Scientist: How does a nanobody grip a site where exposed leucines sit among acidic and basic side chains, spread over helices and loops? The target is the UPF0122 protein NZ47_11500 from Anaerovibrio.

Target sequence: MLEQRLYLAELFDIYGPLLTDKQQKCLSMHLFEDFSMSEIGEDLAVSRQAVYDILHRSEQTMAAYEEKLGLAQRLREQRHELTEIYDDISRLSSNKKIDEKEANHILMKLAPYTSKVQEELD

Starting nanobody: ELQLVESGGGLVQAGGSLTVSCAASGFTFSTSAMGWSRQAPGKERELVAYIKPDGSTAYEDTVKGRFTISRDNAKNTLYLQMNSLKPEDTAMYYCARLEQRTNLPVYWGQGTQVTVSG

Predicted structure:
Amino acid sequence: MLEQRLYLAELFDIYGPLLTDKQQKCLSMHLFEDFSMSEIGEDLAVSRQAVYDILHRSEQTMAAYEEKLGLAQRLREQRHELTEIYDDISRLSSNKKIDEKEANHILMKLAPYTSKVQEELD
Amino acid sequence: ELQLVESGGGLVQAGGSLTVSCAASGFTFSTSAMGWSRQAPGKERELVAYIKPDGSTAYEDTVKGRFTISRDNAKNTLYLQMNSLKPEDTAMYYCARLEQRTNLPVYWGQGTQVTVSG
């Protein structure tokens, strides 16, 4: 499921360190390396069903953390809003509504908290 | 102010086609990841397709091959072409702006109703 996979990747980025080493390995292989459950089971010397159970329990654990803490949703919304502010300042600078040197200084400070990559900032 | 205004919804018979559109304003559309979510009666809202600024797309498995997301950056407009519609596609369809790192929705419009009878 498209959104589910995107969501699991977001939760893993935040809560992954709280999971066991085996859970982290299974999730990393599943989410970022596109290994099948059979391939993961082969690598970890466990059955395909055991991999399914590990992935399922890991998802439930991270979902429970997010239900209580809401960190993933809060950070996603903050990056979006800060990226909007970045884009607004960049537009005002291109339209010569604000000083370019001062704008670049502000954009450099904002960049680490947005979805921008460093080379796009220049 | 950020606005996403959907249009083009309606009643269509099973097997039919429909295109919904989203007019976007208040942000830089051409550099934004965009998508379509839907919410069927009694279900949670789900992302069904997205399109990145570079034009790359992804689809939910249940709509892959039937739905096509596209964008017109000159008109700040997002489209969803829906073919081979089924009764289970009946939902409120929302234009969504996505967070570019995760491609998860962060803002939605008011939605346009699509009803598939048959």

Colleague: It has to cover the nonpolar surface while giving nearby charges a partner or access to water. All structures and outcomes here are computed rather than measured, with each effect coming from a comparison of modelled interfaces. Numbering is sequential along each chain, without an antibody scheme. Each step mutates the template, meaning the best binder so far.

Scientist: The first step pairs Y50M in CDR2 with T102K in CDR3. Tyr50 rests on the target's Leu2 and Leu6, and Thr102 on its Glu10. What's the effect on binding?

Colleague: Negative, and strongly so in the prediction. No reliable binding pose emerges, so neither mutation can be singled out.

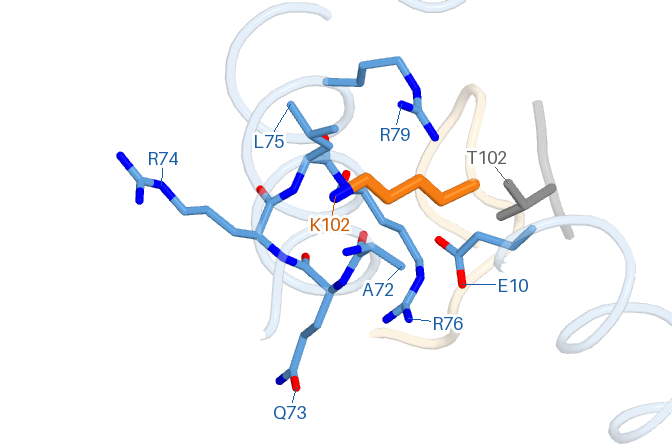
T102K is overlaid on the template's pose near target Glu10 and Arg76, with the old side chain gray, the new one orange and target residues blue. These views use one predicted model apiece and draw its polar contacts as dashes; the text goes by what most predictions agree on, which may be fewer bonds.

Scientist: Next come Q100Y and T102Y in CDR3. Gln100 grazes target Ser115, and Thr102 lies against target Glu10. Which way does affinity shift?

Colleague: Upward; predicted affinity rises, and this becomes the template. Tyr100 lies against target Ser115 and Val117, while Tyr102 covers target Ala9, Glu10 and Asp13 and hydrogen-bonds to Asp13. The added coverage may explain the gain, though this step cannot divide the credit.

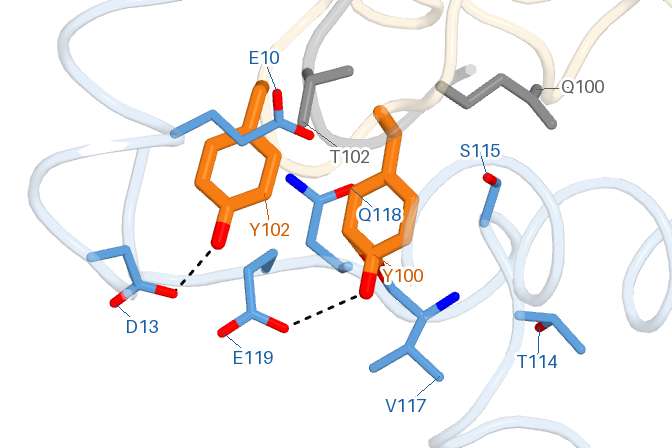
Q100Y and T102Y are shown with target Glu10, Asp13, Ser115 and Val117.

Scientist: Y102A removes that ring from the target helix, and N103Y enlarges a CDR3 neighbour that brushes target Leu6. Is the pair likely to be harmful?

Colleague: Yes, it is predicted to be very harmful, and the binder finds no convincing placement. Losing the ring is a plausible cause, but the added bulk next door may contribute.

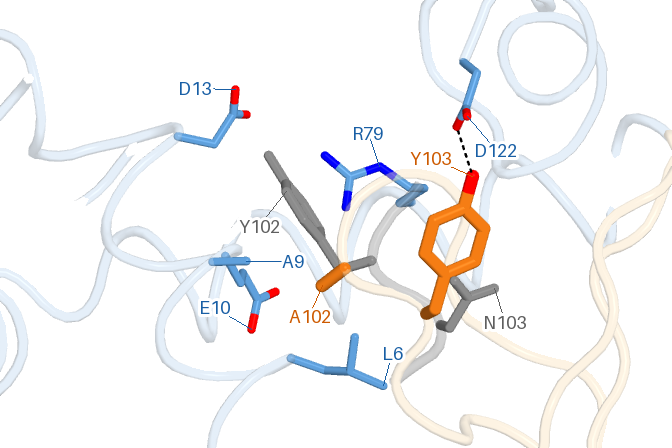
Y102A and N103Y are shown beside target Leu6, Ala9, Glu10 and Asp13.

Scientist: Take T28R with Y100R. Thr28 in CDR1 skims target Asp87 and Lys116, while Tyr100 lies on target Ser115 and Val117. Is binding lost?

Colleague: Yes, modelled binding declines. Arg28 only grazes target Glu120 and Asp122, and Arg100 scarcely reaches target Gln118. Binder Arg101 gains a salt bridge to target Asp13, but that apparently cannot offset the packing lost along CDR3.

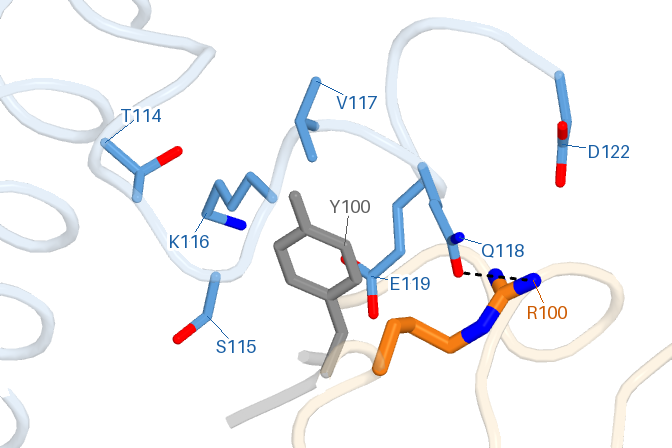
Y100R is shown near target Ser115, Val117 and Gln118.

Scientist: What's the effect of Y102T alone, replacing the ring over target Ala9, Glu10 and Asp13?

Colleague: Negative, by the prediction. Threonine keeps only the Glu10 contact, and binder Leu104 and Val106 lose contact with target Arg76 and His80, respectively. This isolates a contribution from Tyr102, probably its broader reach across the helix.

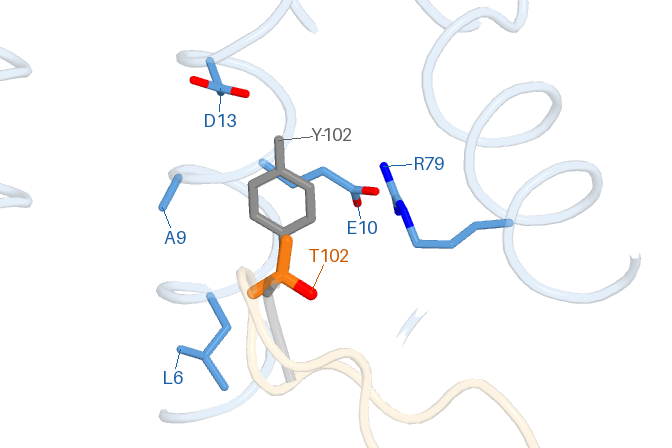
Y102T is shown against target Ala9, Glu10 and Asp13.

Scientist: Now A58S with R101G. Ala58 in CDR2 just reaches target Leu2, and Arg101 in CDR3 sits near the similarly charged target Arg79. Where does affinity go?

Colleague: Downward; it is expected to drop sharply, with no dependable pose. Removing a repulsion sounds helpful, but glycine may loosen the loop. The serine's share is unresolved.

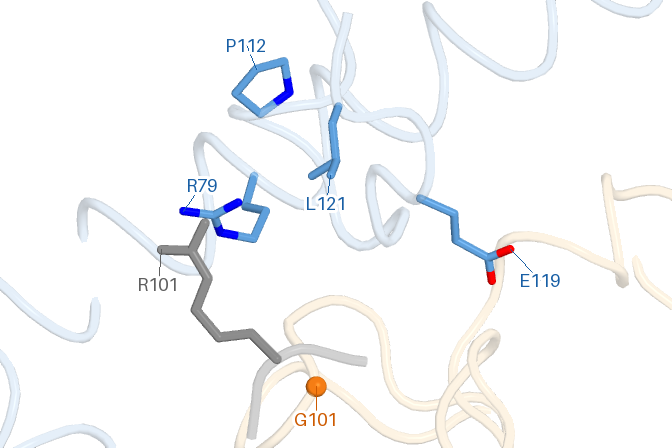
R101G is shown near target Arg79 and Pro112.

Scientist: K52N changes a CDR2 lysine with no steady hold on the target. Is it likely to hurt?

Colleague: No, it is predicted to be neutral. Asparagine makes no lasting contact either, which probably explains why. The template keeps Lys52.

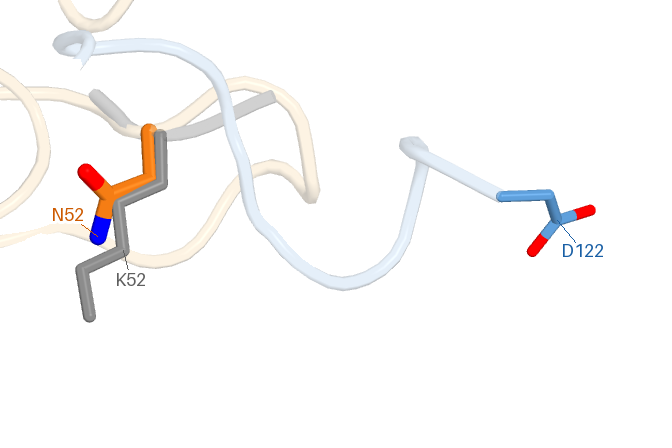
K52N is shown with target Asp122.

Scientist: Y50R replaces the ring resting on target Leu2 and Leu6. Is binding lost?

Colleague: Yes, predicted binding declines steeply. Arg50 makes no steady contact, and the binder's framework Glu60 stops packing against target Leu2. The leucines likely suit an aromatic face and offer a charged group nothing in exchange for shedding water.

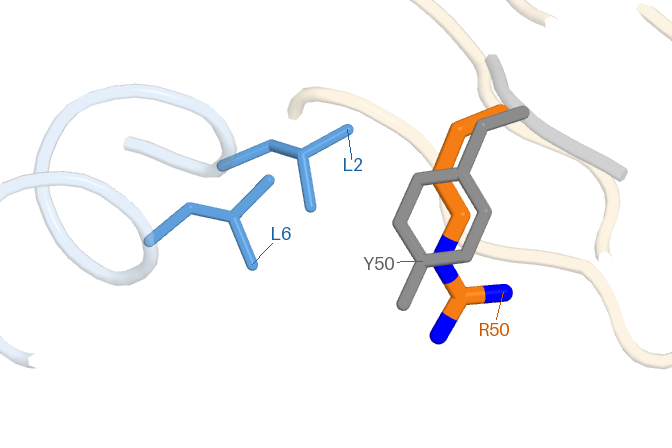
Y50R is shown beside target Leu2 and Leu6.

Scientist: Consider K52F with Y107L. Lys52 has no stable partner, while Tyr107 in CDR3 leans on target His80. What's the effect?

Colleague: Strongly negative in the modelling, with no trustworthy pose. Leucine may replace the ring poorly, or phenylalanine may disturb CDR2, but there are no contacts to decide between them.

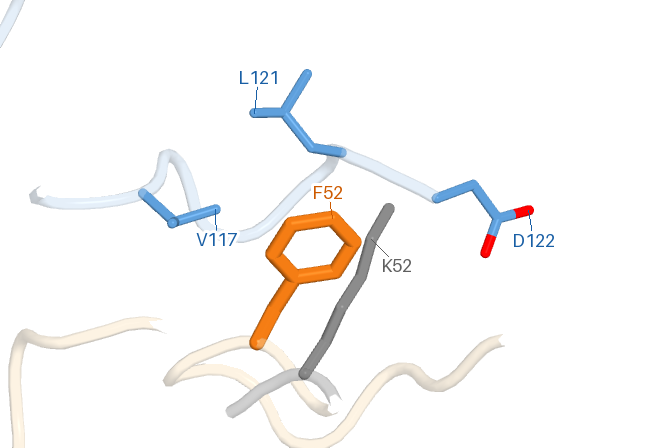
K52F is shown with target Val117, Leu121 and Asp122.

Scientist: Y102H changes the ring that covers target Ala9, Glu10 and Asp13 and hydrogen-bonds to Asp13. Which direction does affinity take?

Colleague: Neither; predicted affinity is about the same, so Tyr102 stays. Histidine covers the same residues without that hydrogen bond. Given the threonine result, a flat ring seems to matter more than the bond.

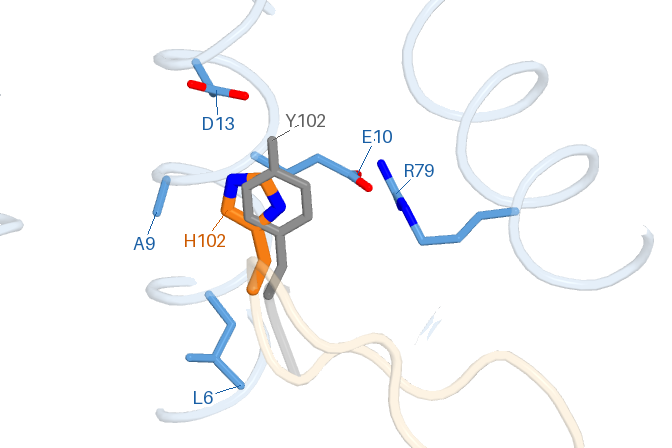
Y102H is shown against target Ala9, Glu10 and Asp13.

Scientist: What about N103K with P105N in CDR3? Asn103 lightly touches target Leu6, and Pro105 skims target Glu3 and Arg76. Are they likely to be harmful?

Colleague: Yes, a large loss is predicted, and no clear pose remains. Such light contacts hardly explain it. Proline restricts the backbone, so loop shape may be involved, but the lysine could also be responsible.

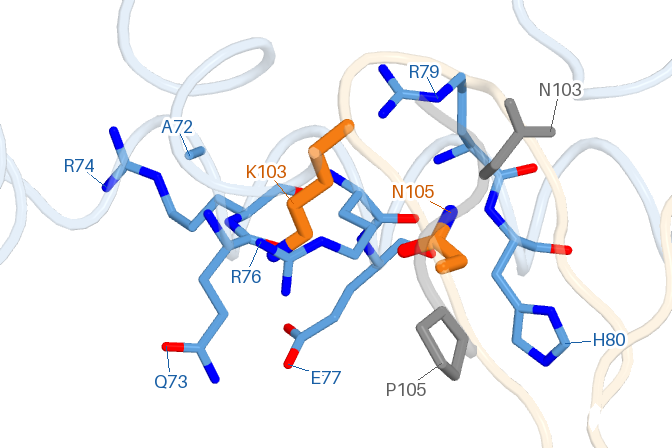
N103K and P105N are overlaid on the template's pose near target Arg76, Arg79 and His80.

Scientist: Next are Y100Q and V106Y in CDR3. Tyr100 contacts target Ser115 and Val117, and Val106 contacts target Arg76 and His80. Is binding lost?

Colleague: No, the prediction is a gain, and both mutations enter the template. Gln100 makes a backbone-to-backbone hydrogen bond with target Ser115 and rests against target Lys116. Tyr106 meets target His80, and binder Arg101 hydrogen-bonds to the backbone of target Pro112. A ring against histidine and a better-seated loop could both help; neither mutation is tested alone.

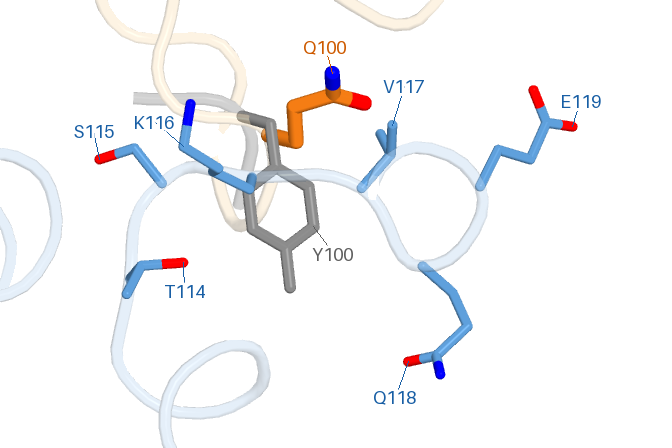
Y100Q is shown beside target Ser115, Lys116 and Val117.

Scientist: Now T31Y with Y102K. Thr31 in CDR1 has no steady contact, while Tyr102 now touches target Arg79 as well as Ala9, Glu10 and Asp13. The effect?

Colleague: Negative, by a wide computed margin, with no credible pose. Lysine might seem suited to the acidic residues, but it lacks a ring and would sit near Arg79. Tyr31 may share the blame.

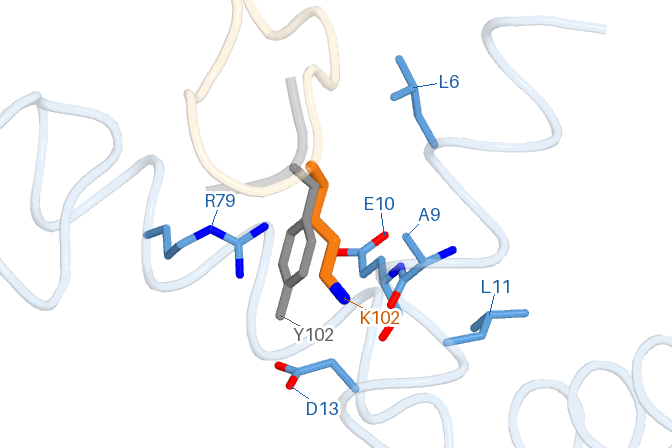
Y102K is overlaid on the template's pose near target Glu10, Asp13 and Arg79.

Scientist: Take Y50H with R97L. Tyr50 covers target Leu2 and Leu6, and Arg97 in CDR3 lies near another positive charge, target Lys116. Which way does affinity move?

Colleague: Downward, according to the prediction. His50 keeps Leu2 but misses Leu6, and Leu97 finds no stable partner. Binder Glu99 loses its salt bridge to target Arg79, and binder Gln100 its backbone bond. Poorer coverage of the leucines fits the Y50R result, though the CDR3 losses may count too.

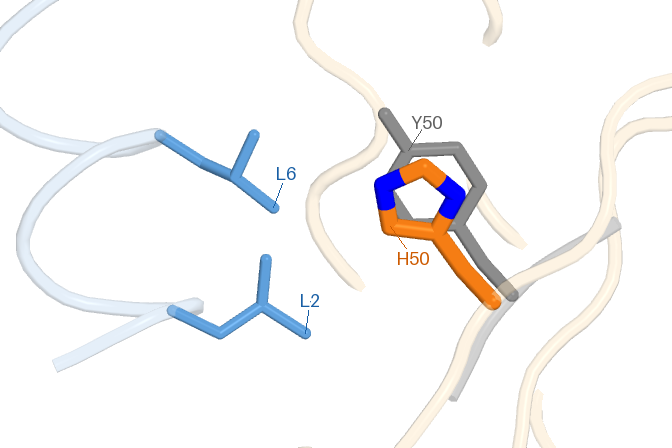
Y50H is shown beside target Leu2 and Leu6.

Scientist: R101F replaces the arginine that sits near target Arg79 and bonds to the backbone of target Pro112. Is that likely to be harmful?

Colleague: No, it is expected to be neutral, and the template keeps Arg101. Phe101 lies against Arg79, so packing and relief of repulsion may balance the lost hydrogen bond. Binder Asn103 also loses its contact with target Leu6.

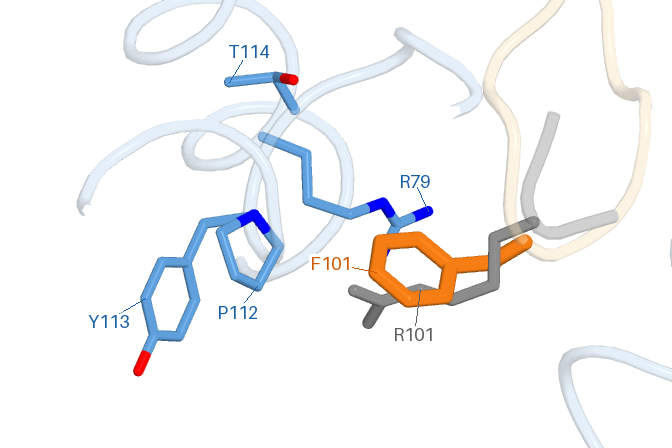
R101F is shown with target Arg79 and Pro112.

Scientist: Consider R97Y with Y106H. Arg97 is near target Lys116, and Tyr106 rests on target His80. Is binding lost?

Colleague: Yes, computed binding declines. Tyr97 only grazes His80, while binder His106 and Tyr107 both touch it and hydrogen-bond to it. However, binder Gln100 loses its backbone bond to target Ser115, and binder Asn103 leaves target Leu6. Those losses may outweigh the new bonds.

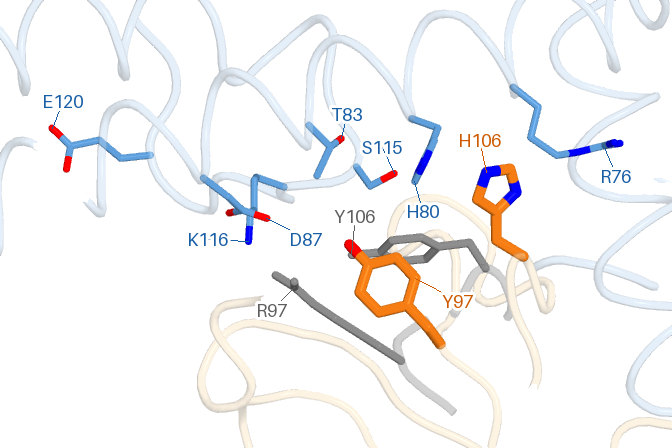
R97Y and Y106H are shown around target His80, Asp87 and Lys116.

Scientist: E99D shortens the CDR3 glutamate that forms a salt bridge with target Arg79 and touches target Ser115. What's the effect?

Colleague: Positive in the prediction, so Asp99 joins the template. It keeps both interactions and also packs against Arg79, although binder Tyr102 loses target Ala9. The shorter side chain may hold the charge pair in place with less flexibility to give up.

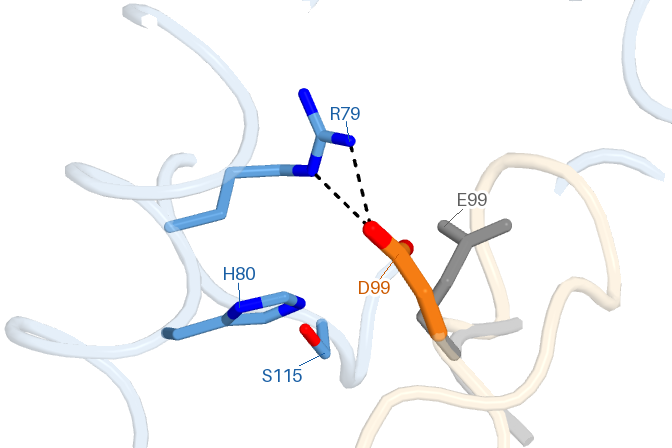
E99D is shown with target Arg79, His80 and Ser115.

Scientist: Which design ranks highest overall?

Colleague: The one carrying E99D, T102Y and V106Y, with position 100 back at its starting glutamine. It is predicted to bind far better than the start, and its interface is modelled with confidence.

Its sequence: ELQLVESGGGLVQAGGSLTVSCAASGFTFSTSAMGWSRQAPGKERELVAYIKPDGSTAYEDTVKGRFTISRDNAKNTLYLQMNSLKPEDTAMYYCARLDQRYNLPYYWGQGTQVTVSG

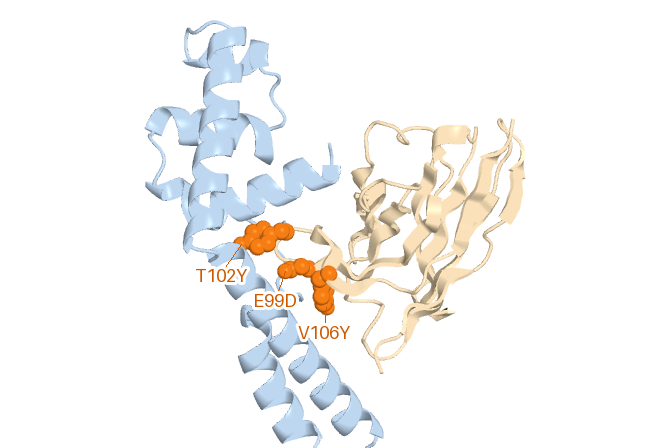
The whole final complex is shown with the target pale blue, the binder pale orange and the side chains that differ from the start as orange spheres.

Scientist: So what does this target want from a binder?

Colleague: The predictions favor rings against its first helix: binder Tyr50 over target Leu2 and Leu6, and tyrosine or histidine at binder position 102 over target Glu10 and Asp13. Binder Leu47, Glu60 and Leu104 also contact that end of the target, though no step varies them.

Elsewhere they favor a short acid at binder position 99 for target Arg79. They also favor Gln100 and Tyr106 as a pair, giving the binder a backbone bond to target Ser115 and a ring on target His80. Binder position 101 accepts arginine or phenylalanine, and position 52 lysine or asparagine.

The clearest things to avoid in the binder are arginine at 50 and threonine at 102. The predictions also disfavor lysine or alanine at 102, glycine at 101, and replacing Pro105 or Tyr107, but that evidence comes only from paired mutations.